# Antibody design against a helical face of a Paenibacillus DNA protection protein

The binder covered a largely helical surface of the DNA starvation/stationary phase protection protein from Paenibacillus sp. YN15. Lysines and glutamates lay among leucines, a proline and a tyrosine, while neighbouring loops offered backbone groups for hydrogen bonding. All structures and outcomes described here were predicted computationally, not measured in experiments.

Target sequence: MLKTDPRADLKPVLESLNQQVAEWTVLYMKWHHFHWYLTGENFFTLHEKFEQLYNEAALNLDELAERMLALDGAPASTLKECLSLAAVKEATGKESPDQMVESAWKDLEYIAGELSKGIELADEHKDDPTADMLTGLKGKVEKHIWMLKSYLK

Starting antibody Fv: VH: EVKLVESGGDLVKPGGSLKLSCAASGFTFSTYWMSWVRQTPDKRLEWVATIVQNGSNEYYPDSVKGRFTISRDNAKNTLYLQMSSLKSEDTAMYYCARRLYRSRFTLGYWGQGTTVTVSS VL: DIELTQSPSSLTVTAGEKVTMSCKSSQSLENPSINVNSLTWYQQKPGQPPKLLIYWDDTRHSGVPDRFTGSGSGRDFTLTISSVQAEDLAVYYCQNSLSRLGTFGAGTKLELK

Co-folded model of the target and the binder:
């Protein structure tokens, strides 16, 4: 990388953002699967909750990708690329309603941990706007984790 | 200082089972992906398994898929590899490794290894 | 799977010499999202585990001496040691770090006369 490019040090931040783009892309489709295939006593409540979650996933991935573009990055933008980068696995098609909720909060807990690493990287590289963005997202993710875990108690 | 100490390597017969452990210290274990990599007698390195920080997802190459299970106990700062249906080609030194967080798929830190020998 | 071919398999050199070794990938290791080559080099001294040497093709890990230089493009990568020292006696491995399914080269063994 060129010594005269002050944004050269942002490669770790861009990698963290790109991972998030991939994770939220996979979650977008996974939570559509839960929304469509959910059955049982709590259908209406969970049907709405998974719709809220996949709509937020779409907004999150767009905001993260656009931040990459603002930093001269090139976000992952094919499903094949996103699957290869993401650690979140697709739906199995065999989850019970309670397993769908458990899967969702465990994936979000994983995401929150990766957001913490991204915040640290952004802070280390003095990228305040990225650190602020990821911090806000982490707060929203933690709220969802609390709600989903509360459903399962 | 990051420290990874593997244990549990042994001599086993084909078809046998063995569980490896890796004790971690010097870092916040629960926030890092962990991997197992093995080195065969011909000195070749082969990735064996990776697990994300909360254990929600794990990955394997085809050569061990269905026979090996990676797991972790974050309360004990310990990584595990459960091996079953062992074959002679599984004979190797098994290393525990932690990713370099700046470059996701780079293995920044390695333990000393534990030897598994599969022989009649 | 991406295959990595390292050459030569071994080198015997005199201390102080410049050494170059090659790693060739069957597919591009460029990561256009962040503009790096996702190729990692490890050093394994006799009786020791591998240690991280260089990542992203040309970035030295903390504590790695300046005499180690990585370079390359796309599929073709080179590790250079500008003035070999006795402590550099090791096997050097390259690794595909583009995805979590990373593969390793077979290694290049460096020996001193």
């Amino acid at each position: 990388m060129l010594k005269t490019d002050p944004r050269a040090d942002l490669k770790p931040v861009l990698e963290s953002l790109n991972q998030q783009v991939a994770e939220w892309t996979v979650l977008y489709m996974k939570w559509h699967h839960f929304h469509w295939y959910l059955t049982g006593e709590n259908f209406f409540t969970l049907h709405e909750k998974f719709e809220q979650l996949y709509n937020e996933a779409a907004l999150n991935l767009d905001e993260l990708a656009e931040r990459m573009l603002a930093l001269d990055g090139a976000p992952a933008s094919t499903l094949k690329e996103c699957l290869s980068l993401a650690a979140v696995k697709e739906a199995t098609g065999k989850e019970s309603p309670d397993q769908m909720v458990e899967s969702a909060w465990k994936d979000l807990e994983y995401i929150a941990g990766e957001l913490s690493k991204g915040i640290e990287l952004a802070d280390e590289h003095k990228d305040d706007p990225t650190a602020d963005m990821l911090t806000g997202l982490k707060g929203k993710v933690e709220k969802h984790i609390w709600m989903l875990k509360s459903y399962l108690k | 200082e990051v420290k990874l100490v593997e244990s549990g390597g042994d001599l086993v017969k084909p078809g046998g089972s063995l569980k490896l452990s890796c004790a971690a210290s010097g870092f916040t274990f629960s926030t890092y992906w962990m991997s197992w990599v093995r080195q065969t007698p011909d000195k070749r390195l082969e990735w064996v398994a990776t697990i994300v920080q909360n254990g929600s997802n794990e990955y394997y190459p085809d050569s061990v898929k269905g026979r090996f299970t990676i797991s972790r106990d974050n309360a004990k700062n310990t990584l595990y590899l459960q091996m079953s249906s062992l074959k002679s080609e599984d004979t190797a030194m098994y290393y525990c490794a932690r990713r370099l967080y700046r470059s996701r798929f780079t293995l920044g830190y390695w333990g000393q290894g534990t030897t598994v020998t599969v022989s009649s | 799977d991406i295959e990595l071919t390292q050459s030569p398999s071994s080198l015997t050199v005199t201390a102080g010499e410049k050494v170059t070794m090659s790693c060739k990938s069957s597919q591009s290791l460029e990561n256009p999202s962040i503009n790096v080559n996702s190729l990692t080099w490890y050093q394994q001294k006799p009786g020791q585990p591998p240690k991280l040497l260089i990542y992203w093709d040309d970035t030295r890990h903390s504590g790695v001496p300046d005499r180690f230089t990585g370079s390359g493009s796309g599929r073709d990568f080179t590790l250079t040691i500008s003035s070999v020292q006795a402590e550099d006696l090791a096997v050097y491995y390259c690794q595909n770090s583009l995805s979590r399914l990373g593969t390793f080269g077979a290694g290049t063994k460096l020996e001193l006369k």

Numbering is sequential along each chain and follows no antibody scheme. Binder residues are labelled VH or VL, and unlabelled residues belong to the target. Each step applied substitutions to the parent sequence, meaning the best design up to that point, and was judged against it.

## The heavy-chain loops and CDR-L1

In step 1, VH V52W + VL I34H was predicted to bind far worse. VH Val52 had rested against Tyr110, and VL Ile34 against Leu14 and Glu15. The variant could not be placed reliably on the target, so its contacts were unknown. Tryptophan may have been too bulky, or histidine too polar, but the two effects could not be separated.

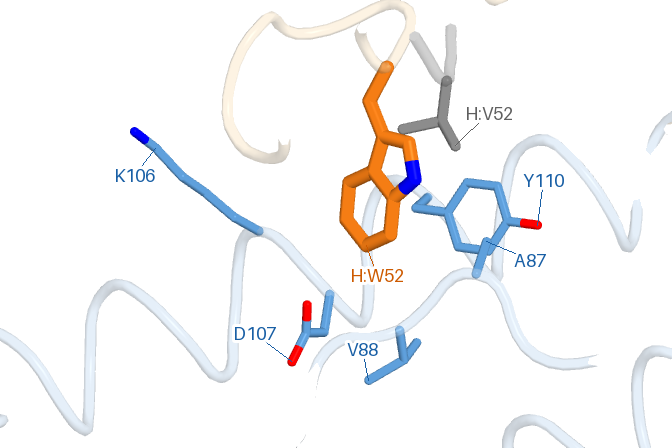
VH V52W is shown with target Ala87, Lys106, Asp107 and Tyr110, with the old side chain in gray, the new one in orange and target residues in blue. Only one of the repeated predictions is pictured each time, with dashes for its possible hydrogen bonds; some don't hold up in repeat predictions, and the text doesn't count them.

Step 2, VH R102S + VH S103R, was predicted to be deleterious. VH Arg102 had touched Pro12, formed a salt bridge with Glu124 and hydrogen-bonded to His125, whereas serine only lay against Leu121. Moving the arginine one position along did not recover those interactions, as VH Arg103 merely grazed Pro12 and Glu15.

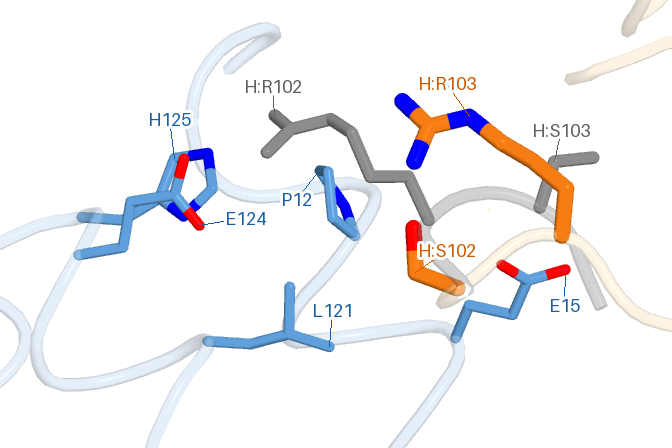
VH R102S + VH S103R is shown with target Pro12, Glu15, Leu121, Glu124 and His125.

With VH N57D + VH R104P in step 3, the modelled interface deteriorated. VH Asn57 had hydrogen-bonded to the backbone of Ala87 and Lys89. Aspartate lost those bonds and sat near Asp107, where repulsion was plausible. Proline kept contact with Glu15 but gave up the hydrogen bonds from VH Arg104 to Glu15, Gln19 and the Leu85 backbone, consistent with its lack of any donor group.

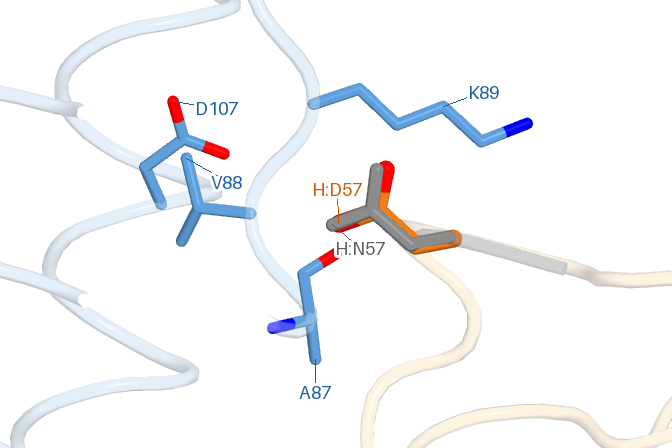
VH N57D is shown beside target Ala87, Val88, Lys89 and Asp107.

Step 4 introduced VH Y32R + VL I34L, which was predicted to be very harmful. VL Leu34 touched Leu14 and Glu15 as isoleucine had. VH Tyr32, however, had both leaned on Lys117 and hydrogen-bonded to it, and arginine instead put a positive charge beside that lysine. The bond from VH Thr31 to Lys117 also disappeared. Repulsion was a likely contributor, although neither substitution was tested alone.

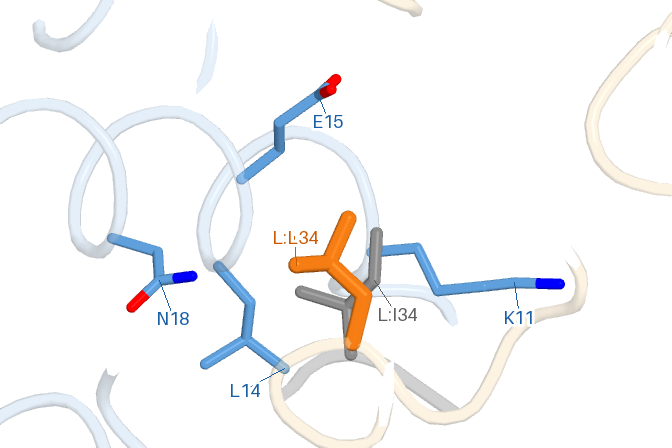
VL I34L is shown among target Lys11, Leu14, Glu15 and Asn18.

## Charged positions in CDR-H2, CDR-H3 and CDR-L3

In step 5, VH E58D + VH Y101D was predicted to bind better, and it replaced the starting design as the parent sequence. VH Asp58 kept the main-chain hydrogen bond to Lys89 and added a salt bridge, suggesting that the shorter acid was better placed for this lysine. VH Asp101 only brushed Lys117 and Leu121, where tyrosine had packed against Leu121. Elsewhere, VH Asn57 gained a bond to Asp107 and VH Arg104 a salt bridge with Glu23, while VH Trp33 lost its packing. The benefit could be assigned only to the pair.

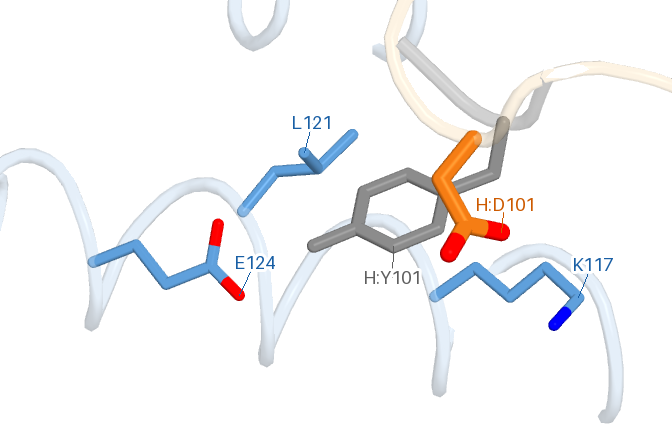
VH Y101D is shown with target Lys117, Leu121 and Glu124.

Step 6, VH R102D + VL R100K, was predicted to be beneficial and was carried forward. VH Asp102 stayed against Pro12 but lacked the arginine's bond to His125. VL Arg100 had bonded to the backbone of Ser84 and Ala86. Lysine reached the backbone of Leu83 and Ala86, and held Ser84 through its own main chain, so its compact charged tip may have suited the carbonyls at this helix end. VH Trp33 also regained Ala87 and Tyr110 and bonded to Glu114, while VH Tyr59 lost its hold on Ala87 and Lys89.

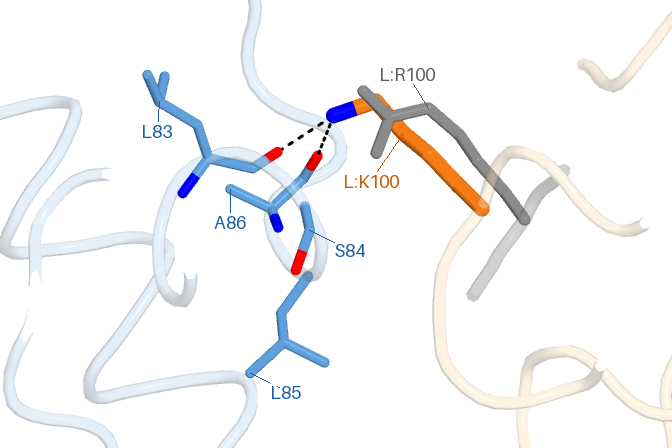
VL R100K is shown beside target Leu83, Ser84, Leu85 and Ala86.

VH D102Q + VH R104K, in step 7, was predicted to be neutral and was not kept. Glutamine loosened the contact with Pro12. VH Lys104 still lay against Gln19, and traded the arginine's bond to the Leu85 backbone for contact with Glu15 and a salt bridge with Glu114. The gains and losses may have cancelled.

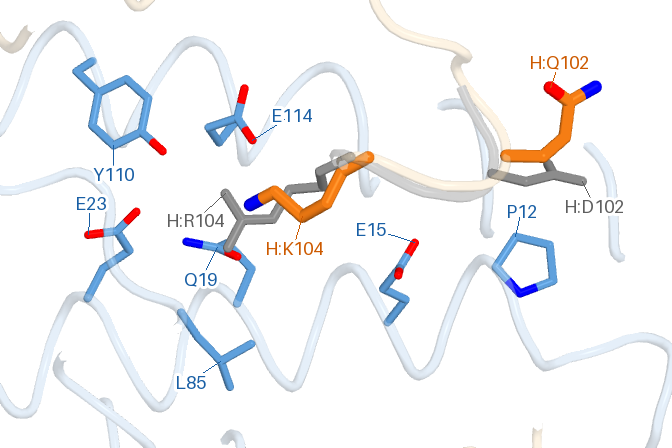
VH D102Q + VH R104K is shown with target Pro12, Glu15, Gln19, Leu85 and Glu114.

## CDR-H2 and the surface around target Tyr110

In step 8, VH N57W + VH S103H made the modelled interface deteriorate sharply. VH Trp57 retained contact with Ala87, Val88 and Asp107, but packed against Lys89 instead of bonding to its backbone. VH His103 formed a hydrogen bond to Glu15, which serine had scarcely reached. The bonds from VH Asn54 to the Lys106 backbone and from VH Thr31 to Lys117 were lost. Added bulk may have disturbed the loops, though the contacts did not explain so large a decline.

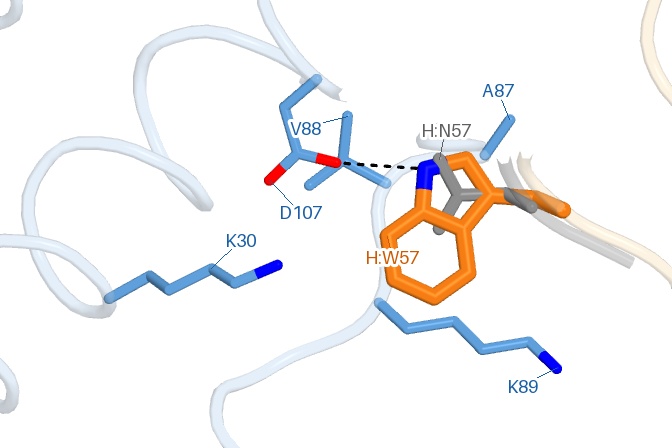
VH N57W is shown with target Lys30, Ala87, Val88, Lys89 and Asp107.

Step 9, VH Q53N + VL D57A, was predicted to be harmless but no improvement, so the parent sequence stood. The shorter amide of VH Asn53 reproduced the glutamine's packing against Tyr110 and its bonds to Glu114 and the Tyr110 backbone. VL position 57 had no consistent contact with the target as either residue.

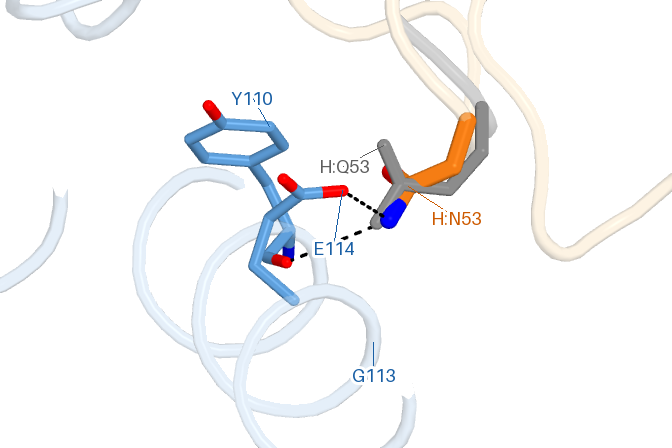
VH Q53N is shown beside target Tyr110, Gly113 and Glu114.

The step 10 variant, VH Q53H + VL K100W, was predicted to bind worse. Histidine preserved the glutamine's interactions and also touched Gly113. VL Trp100 lay against Ala86 and Ala87 and kept the bond to the Ala86 backbone, but lost those to Leu83 and Ser84. VH Asn57 also lost its bonds to Lys89 and Asp107. The added packing apparently did not compensate for the missing polar contacts.

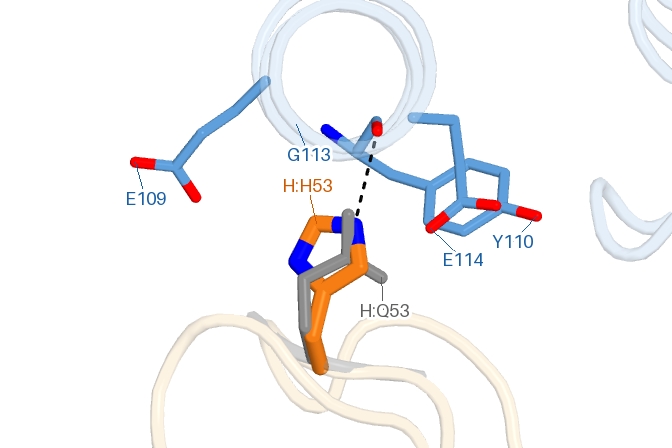
VH Q53H is shown with target Glu109, Tyr110, Gly113 and Glu114.

## CDR-L1 and the helices facing CDR-H1 and CDR-H3

In step 11, VL S33L + VL L98F was predicted to be harmful. VL Ser33 had hydrogen-bonded to Asn18 and the Ala74 backbone. Leucine kept only the bond between main chains and settled against Ala74, Pro75 and Ala76. VL Phe98 lost the leucine's faint contact with Leu85, and VH Phe105 and VL Ser99 came away from Leu85 and Ser84, respectively. Either the missing hydroxyl or this loosened packing could have been responsible.

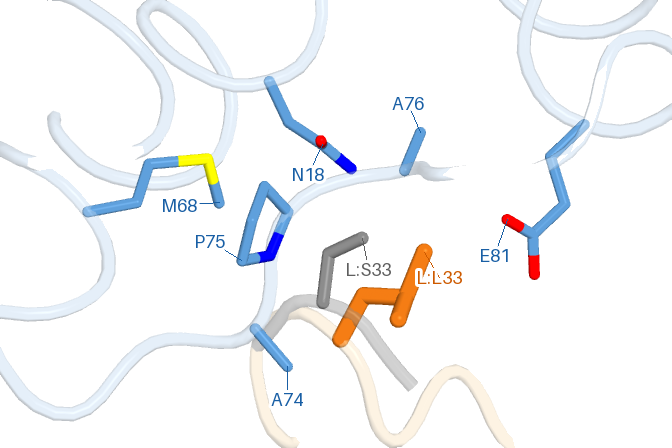
VL S33L is shown among target Asn18, Ala74, Pro75 and Ala76.

VH Y32F + VH F105W, in step 12, was predicted to be deleterious. VH Phe32 still leaned on Lys117 but had no hydroxyl to bond with it. VH Phe105 had packed against Leu85, whereas the larger tryptophan found no stable contact. Each substitution thus removed an interaction despite remaining aromatic, and VH Asn57 also lost contact with Ala87, Val88 and Asp107.

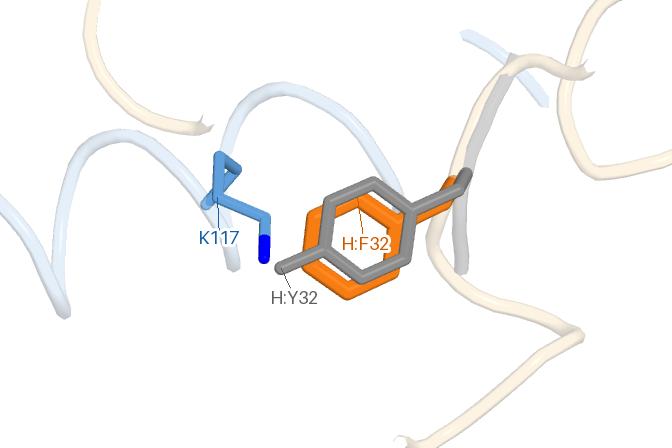
VH Y32F is shown beside target Lys117.

Step 13, VH D101E + VH D102R, was predicted to bind about as well as the parent sequence, which was retained. Unlike aspartate, VH Glu101 formed a salt bridge with Lys117, but it also approached Glu120, and repulsion may have offset the attraction. VH Arg102 touched Pro12 just as aspartate had, suggesting that this contact did not depend on charge.

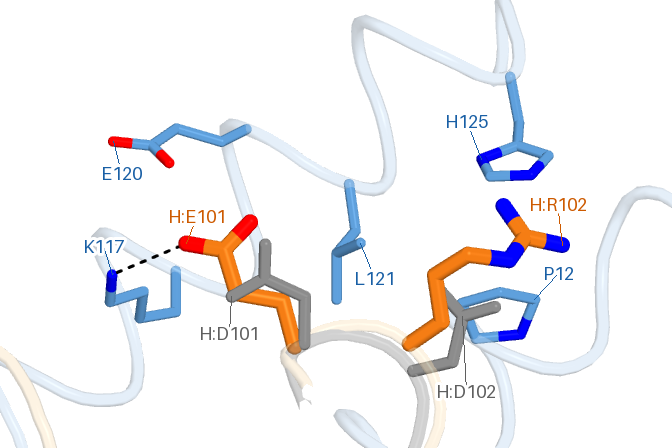
VH D101E + VH D102R is shown with target Pro12, Lys117, Glu120, Leu121 and His125.

In step 14, VL S33N + VL I34Y was predicted to be neutral and was not adopted. Asparagine maintained the serine's interactions with Asn18 and Ala74 and added a bond to Glu81. Tyrosine preserved the packing against Leu14 and Glu15 and also bonded to Glu15. The extra hydrogen bonds brought no evident benefit, perhaps because surface groups can bond equally well to water.

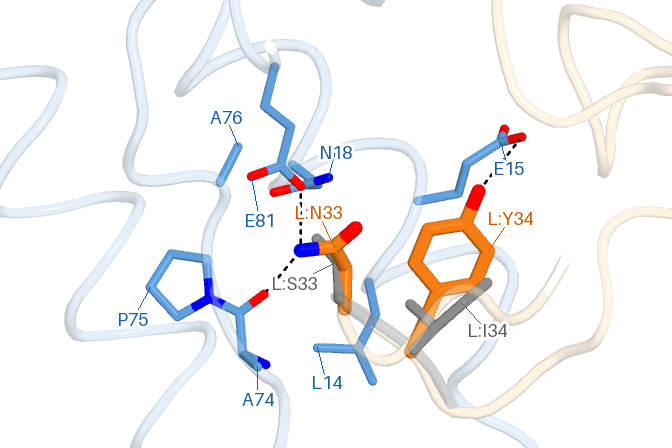
VL S33N + VL I34Y is shown with target Leu14, Glu15, Asn18, Ala74 and Glu81.

With VH D102E + VH S103L in step 15, the modelled interface neither improved nor deteriorated, and the parent sequence was unchanged. VH Glu102 rested on Pro12 and VH Leu103 only skimmed Glu15, much like the residues they replaced.

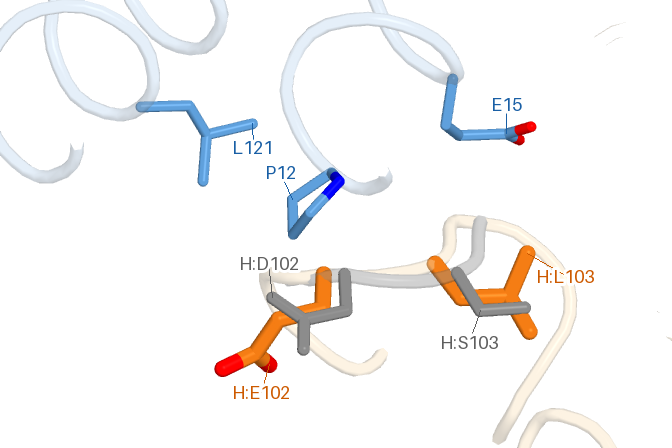
VH D102E + VH S103L is shown beside target Pro12, Glu15 and Leu121.

Step 16, VH D101Y + VH R104W, was predicted to be helpful and was kept. Where aspartate had hardly reached the target, the restored VH Tyr101 packed against Lys117, Leu121 and Glu124 and bonded to Glu120 and Glu124. VH Arg104 had touched Gln19 and bonded to the Leu85 backbone. Tryptophan instead spanned Glu15, Ser16, Gln19, Lys117 and Leu121, with a hydrogen bond to Glu114 and a main-chain bond to Glu15. Together the rings probably covered the adjacent helices well enough to outweigh the loss of the VH Thr31 and VH Tyr32 contacts with Lys117.

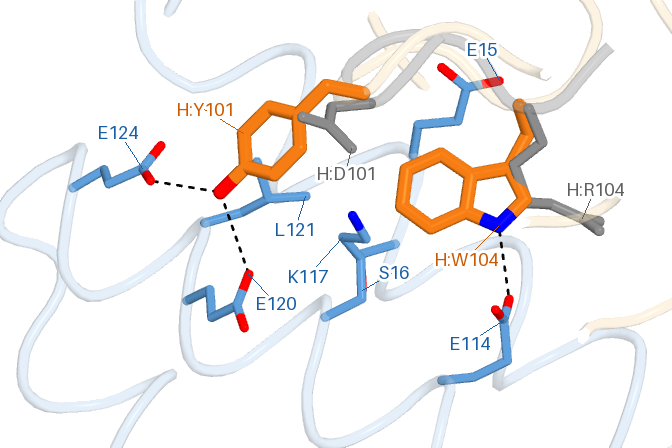
VH D101Y + VH R104W is shown with target Glu15, Ser16, Glu114, Lys117, Glu120, Leu121 and Glu124.

## The whole interface

The design from step 16 was the best overall and was predicted to bind far better than the start, with a confidently modelled interface. It carried VH E58D + VH R102D + VH R104W + VL R100K, with VH position 101 back at its original tyrosine.

Final sequence: VH: EVKLVESGGDLVKPGGSLKLSCAASGFTFSTYWMSWVRQTPDKRLEWVATIVQNGSNDYYPDSVKGRFTISRDNAKNTLYLQMSSLKSEDTAMYYCARRLYDSWFTLGYWGQGTTVTVSS VL: DIELTQSPSSLTVTAGEKVTMSCKSSQSLENPSINVNSLTWYQQKPGQPPKLLIYWDDTRHSGVPDRFTGSGSGRDFTLTISSVQAEDLAVYYCQNSLSKLGTFGAGTKLELK

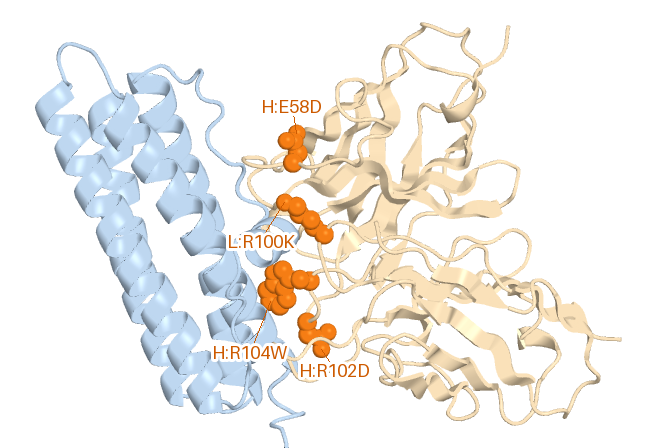
The final complex is shown with the target in pale blue, the binder in pale orange and the side chains that differ from the start as orange spheres.

Because substitutions came in pairs, preferences at single positions remained inferences. On the helices, the predictions favored aromatic residues able to hydrogen-bond, namely VH Tyr101 and VH Trp104 together over Lys117 and Leu121. Along the stretch from Leu83 to Lys89, they favored VH Asn57 and VL Lys100 as partners for the backbone, VH Asp58 opposite Lys89, and VH Phe105 against Leu85. VH Trp33, VH Val52 and an amide at VH position 53 covered Tyr110. Near Asn18, a small polar residue suited VL position 33, with isoleucine or tyrosine at VL position 34. VH position 102 tolerated either charge.

The predictions disfavored variants with tryptophan at VH positions 52, 57 or 105 or VL position 100, with arginine at VH position 32 beside Lys117, or with aspartate at VH position 57 beside Asp107. Variants lacking a side-chain hydrogen-bonding group at VH positions 32 or 104 or VL position 33 also fared worse. Overall, the predictions favored broad aromatic packing on the helices and well-fitted polar contacts along the target's loops.